Side-chain replacements in a minibinder against MsrB

Target, peptide methionine sulfoxide reductase MsrB: MHDLLPCAKSPSAGTKVDIPGVPHHEPAFAPRTRRDPLDKIIKTDAEWRQELTPEQYRVLREAGTEPAFTGRYWNAHEDGMYHCAACGAALFAADTKFDSGTGWPSFTEPAVAEAVETRRDIGFAMIRTEVRCRRCGSHLGHVFDDGPAPGGKRFCINSCSLDLREAGS

Starting binder, 69 residues: RELTEEEWRELYMENPDVMRALWRRFMARLEREGEGLSVEEQRALFRRLNRRHRRDFDALLRRLAAARQ

In silico complex, binder last:
Amino acid sequence: MHDLLPCAKSPSAGTKVDIPGVPHHEPAFAPRTRRDPLDKIIKTDAEWRQELTPEQYRVLREAGTEPAFTGRYWNAHEDGMYHCAACGAALFAADTKFDSGTGWPSFTEPAVAEAVETRRDIGFAMIRTEVRCRRCGSHLGHVFDDGPAPGGKRFCINSCSLDLREAGS
Amino acid sequence: RELTEEEWRELYMENPDVMRALWRRFMARLEREGEGLSVEEQRALFRRLNRRHRRDFDALLRRLAAARQ
Repeated sequence: MHDLLPCAKSPSAGTKVDIPGVPHHEPAFAPRTRRDPLDKIIKTDAEWRQELTPEQYRVLREAGTEPAFTGRYWNAHEDGMYHCAACGAALFAADTKFDSGTGWPSFTEPAVAEAVETRRDIGFAMIRTEVRCRRCGSHLGHVFDDGPAPGGKRFCINSCSLDLREAGS
Repeated sequence: RELTEEEWRELYMENPDVMRALWRRFMARLEREGEGLSVEEQRALFRRLNRRHRRDFDALLRRLAAARQ
């Protein structure tokens, strides 16, 4: 249990499974049917590029990973709520954050189960479980089974994907 | 005096065994003290022990920083 998997051990060594670009362009203002089921935010790549810094776009939209120990939050201990840097959805409460020693912020669980979604991420040397913001689909990081009780999960998240709202602010 | 982000990174990278020992202690304590608790009780235990873990982590890094000088 004492050697935790790194959030980004293999990004330069292997070819990630590329998701083809956005699967289908819908007009941004077109009325959605009553079947738009999850209050999702759907934007074009051009719209995201206008709203995000280049670094945010690379991580959140292109599934990049920040280098370990370089982000704002790997050693942050302030109380509050971590929000998606792309769409502002609440993702992780600060009281689930723990020091994992990996160089990325780590959480035991999302603020609510519906805040994130997971999918398999097949890398060159390993299979990992990707974590995305459920509201906008942005890449956040990965989840591992080597975390503390309860649940045994470690959500290893890029600081670049997060924006901390401190308690009392 | 406060350490820079680079200095924190260097201390961590230079002292992996002591950082792992802190992590193992935290995990072992959660497992041991959480036996038989409900999920909500385990969350409360986690918050309590995590606050202690955070303080131990910060104290260790500060002691390591002082020893480098």

The site on MsrB consists mostly of loops. Binder helix 1 lies against target F69 and W74, while helices 2 and 3 cover the target stretch from D95 to S100 and the loop around P148. Every structure and every verdict on binding here comes from computation, not experiment. Each mutant is made from the current lead, the best design so far, and compared with it. Residues belong to the binder unless marked as the target's.

1. Q: What does F46→R do in helix 3? A: It is predicted to bind far worse. F46 rests against target T96, F98, T108 and P148, whereas the arginine mutant cannot be placed reliably. This largely uncharged patch probably accommodates a charge poorly.

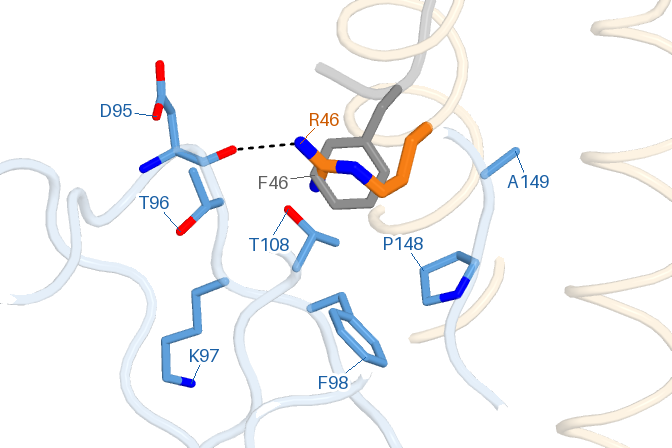
F46→R near target T96, F98, T108 and P148, with the old side chain gray, the new one orange and target residues blue. In every panel, a dashed line is a polar contact in that particular model; some don't hold up in repeat predictions, and the text doesn't count them.

2. Q: How does W23→A in helix 2 fare? A: Predicted binding is improved, and this mutant becomes the current lead. Tryptophan contacts target L4, F98, S100 and P148, of which alanine keeps only S100. R20 loses its salt bridge to target D3, but F26 now reaches target F98, suggesting that removing the bulky ring lets the helix settle better.

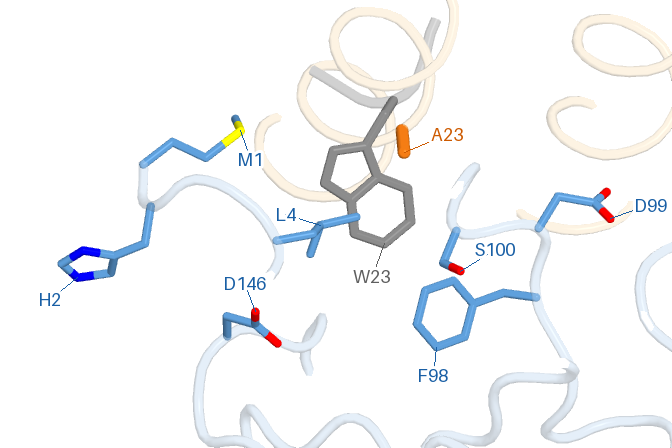
W23→A beside target L4, F98 and S100.

3. Q: What about R9→A + M27→W, in helices 1 and 2? A: The pair is predicted to destabilize the complex greatly. R9 grazes target A68, F69 and T70, while alanine sits against F69. At position 27, tryptophan keeps target G147 and P148 and trades L4 for F98. F46 gains target P150, but F26 loses target F98. The tryptophan may crowd out F26, though neither replacement is tested alone.

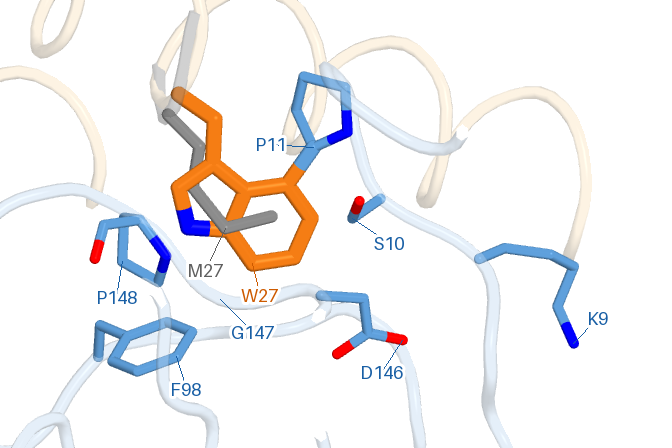
M27→W near target F98, G147 and P148, with the old binder laid onto the new pose.

4. Q: Does W8→L in helix 1 matter? A: It is predicted to be neutral. Leucine meets target W74 as tryptophan does, so a smaller hydrophobic group appears sufficient.

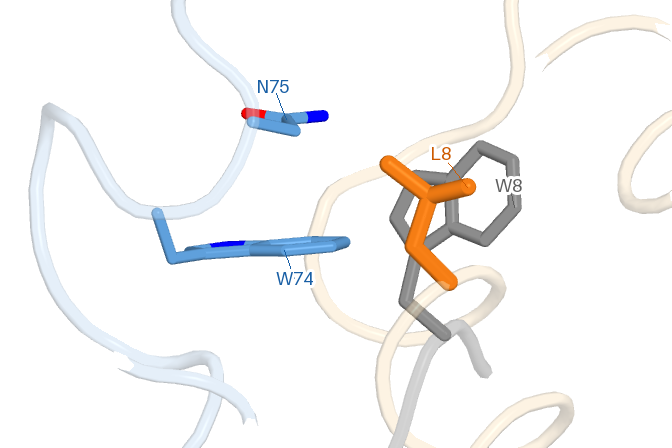
W8→L beside target W74 and N75.

5. Q: What follows from R9→H + A28→F, in helices 1 and 2? A: Predicted binding is essentially unchanged. In place of arginine's glancing contacts, histidine hydrogen-bonds to the backbone of target A68 and leans on target T70, with no evident net gain. Neither residue at position 28 engages the target steadily.

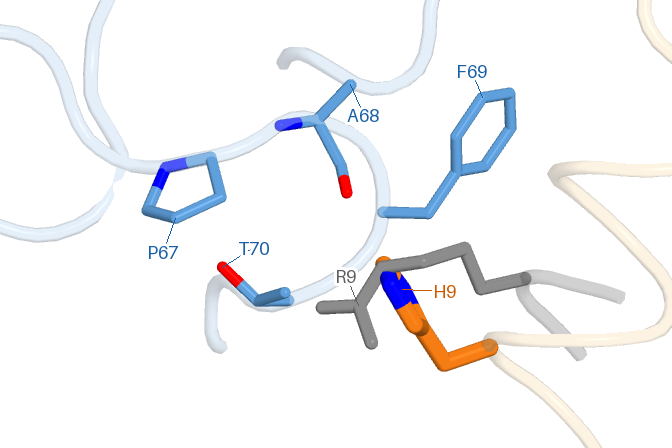
R9→H near target A68, F69 and T70.

6. Q: How does F46→I in helix 3 compare? A: This mutant is predicted to bind worse. Isoleucine keeps target T96 and adds D95, but gives up F98 and T108. The binder shifts and forms contacts elsewhere, while its losses include the salt bridge from R43 to target E109. A short, branched side chain seems a poor substitute for the flat ring.

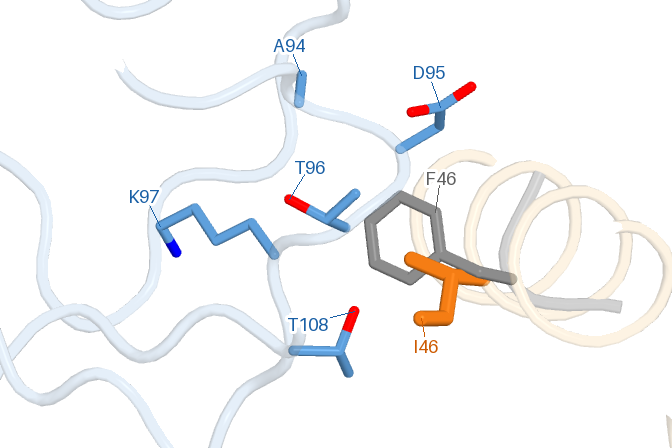
F46→I near target D95, T96 and T108, with the old binder overlaid on the new pose.

7. Q: What is the effect of E5→D in helix 1? A: The replacement is predicted to be neutral. The shorter acid loses glutamate's contact with target T70, which apparently contributes little.

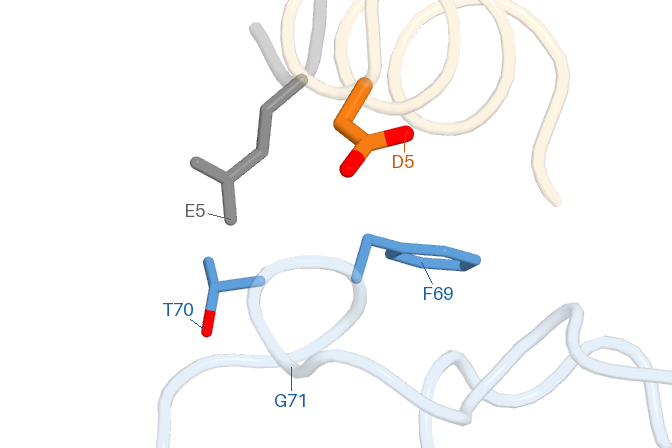
E5→D beside target F69, T70 and G71.

8. Q: And R9→M + R25→V, in helices 1 and 2? A: Predicted binding is sharply reduced. Methionine loses arginine's light touch on target A68, F69 and T70, and position 25 has no lasting contact before or after. The binder shifts, and R47 leaves target D95. These contacts neither explain so large a drop nor show which replacement causes it.

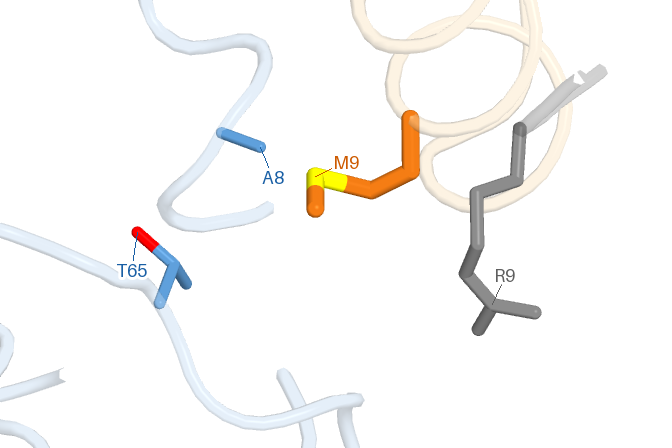
R9→M with target A8 and T65, the old binder superimposed on the new pose.

9. Q: What does R24→H do in helix 2? A: It is predicted to bind about equally well. Arginine's salt bridge to target D3 disappears and histidine finds no steady partner, so that charge pair looks dispensable.

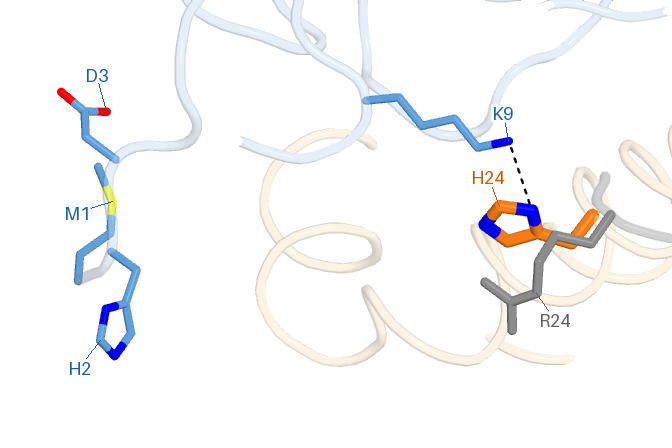
R24→H near target H2 and D3.

10. Q: How does L30→V + F57→T, in helices 2 and 3, fare? A: The pair is predicted to stabilize the complex and joins W23→A in the current lead. Valine nestles against target P148 and A149, which leucine only brushes. Threonine retains just a trace of phenylalanine's contact with target D99 and loses target G101. E31 gains a hydrogen bond to the backbone of target A149, R43 reaches target P150 and R9 meets target W74, while R54 loses its bond to the backbone of target A94. A closer fit to the proline-rich loop may explain the gain, but neither replacement can be credited alone.

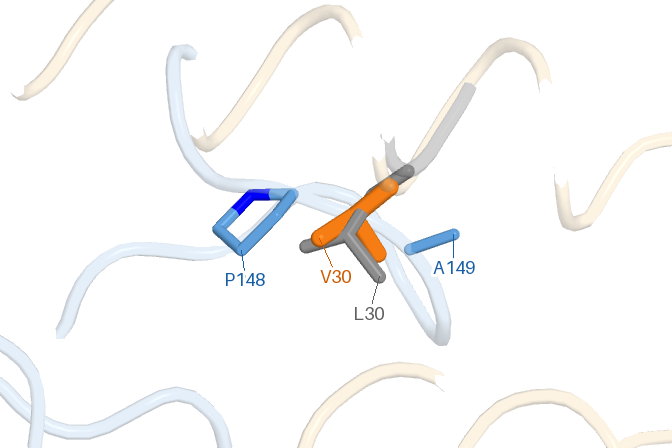
L30→V beside target P148 and A149.

11. Q: What happens with R24→W in helix 2? A: Predicted binding stays about the same. Arginine only skims target D3 in the current lead, and tryptophan lies against target H2 instead, an apparently even exchange.

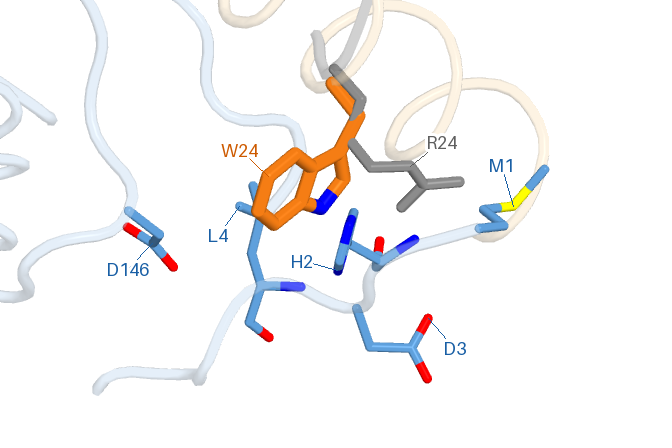
R24→W near target H2, D3 and L4.

12. Q: Does R47→S in helix 3 make a difference? A: It is predicted to be neutral. Serine gives up arginine's contact with target D95, while R54 gains a hydrogen bond to target H77 that may compensate.

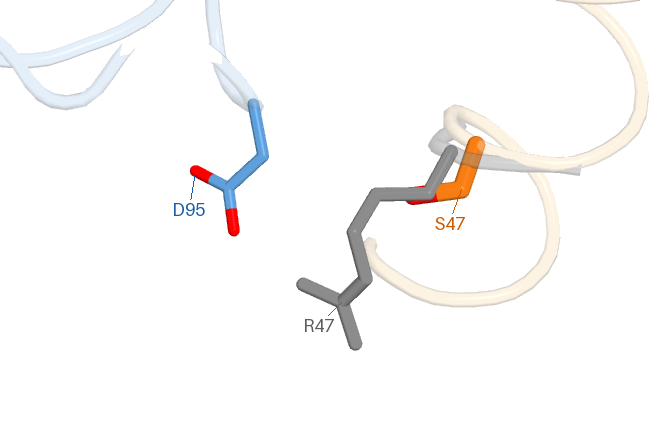
R47→S beside target D95.

13. Q: What about D17→Y in helix 2? A: The mutant is predicted to bind much like the current lead. Tyrosine removes a negative charge near target D3 without making a steady contact, and R54 hydrogen-bonds to target H77. Any repulsion between the two acids seems to cost little.

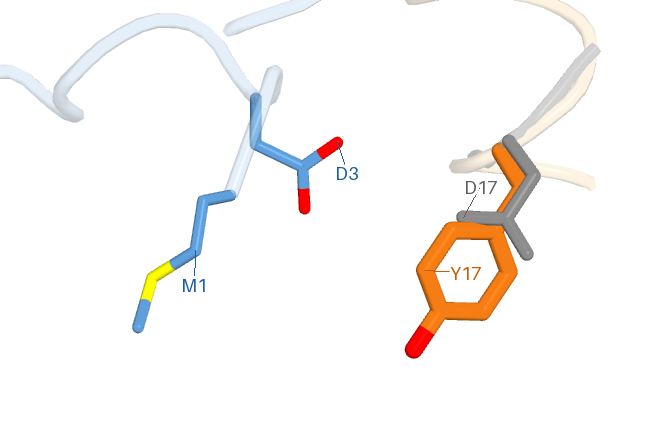
D17→Y near target M1 and D3.

14. Q: How does R24→S in helix 2 compare? A: Predicted binding is effectively unchanged. Serine drops the faint contact with target D3. With histidine and tryptophan also tolerated, this position appears to demand no particular size or charge.

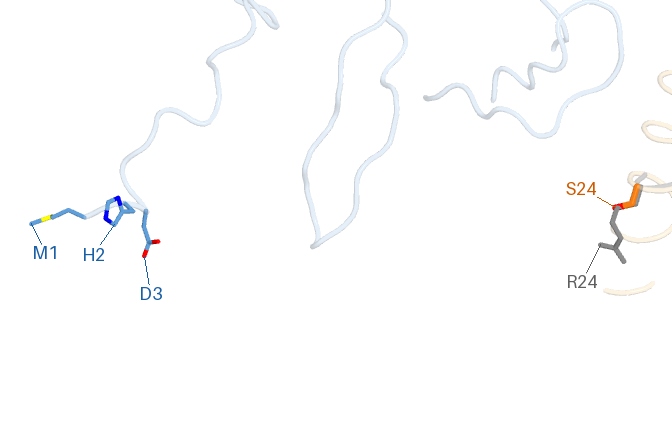
R24→S near target M1, H2 and D3.

15. Q: What comes of F26→V in helix 2? A: It is predicted to be strongly deleterious. Valine loses the ring's contact with target F98. V30 also parts from target P148, and E31 and H53 lose their hydrogen bonds to the target backbone at A149 and D99. The aromatic pairing probably steadies the surrounding interface.

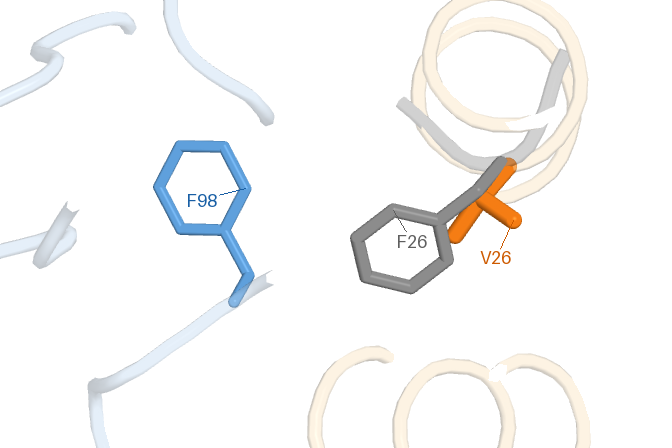
F26→V beside target F98.

16. Q: What does E5→V + F46→M do, in helices 1 and 3? A: This mutant is predicted to bind far worse. Position 5 has no stable contact either way. Phenylalanine's firm seat on target T96, F98, T108 and P148 gives way to methionine's loose contacts, and V30 and R43 lose target A149 and P150, respectively. The other F46 mutants make the missing ring the likelier cause, though this pair does not isolate it.

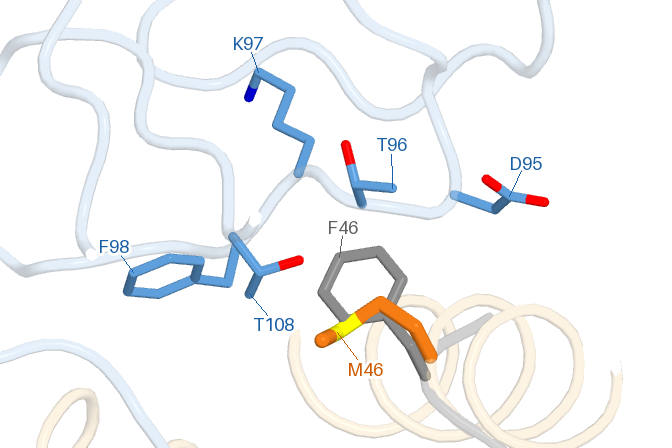
F46→M near target T96, F98 and T108, with the old binder laid onto the new pose.

17. Q: How does W8→I in helix 1 fare? A: It is predicted to be beneficial and enters the current lead. Tryptophan only grazes target W74 in this background, and isoleucine lightly touches target W74 and N75. So small a difference does not clearly explain the gain.

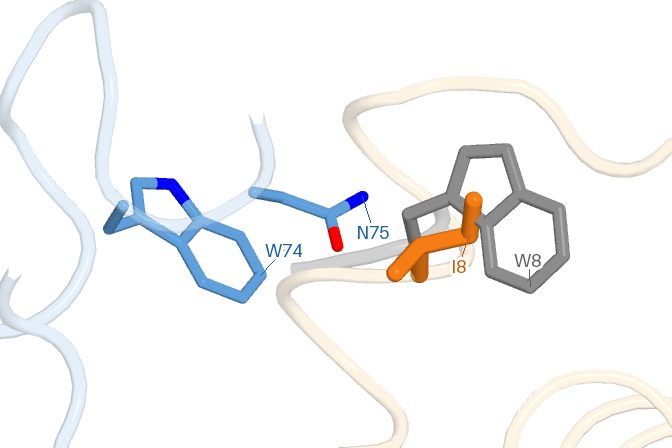
W8→I beside target W74 and N75.

The best design overall carries W8→I + W23→A + L30→V + F57→T and is predicted to bind far better than the start.

Its sequence: RELTEEEIRELYMENPDVMRALARRFMARVEREGEGLSVEEQRALFRRLNRRHRRDTDALLRRLAAARQ

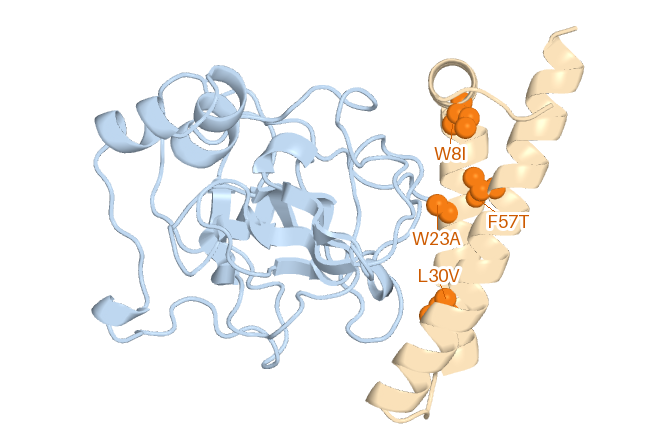
The whole final complex, with the target pale blue, the binder pale orange and the side chains that differ from the start as orange spheres.

The predictions favor a binder that surrounds target F98 with phenylalanines at positions 26 and 46 and keeps position 23 small, as alanine. In the best modelled complex, M27 and V30 provide hydrophobic contact with the target's P148 loop, E31, N50 and H53 hydrogen-bond to the target backbone, and R43 pairs with target E109. Isoleucine is favored at position 8, and valine at 30 together with threonine at 57. Positions 5, 17, 24 and 47 tolerate the single replacements tried.

The predictions argue against giving up the ring at position 26 or 46 and against tryptophan at 23. They also disfavor the combinations R9→A + M27→W and R9→M + R25→V.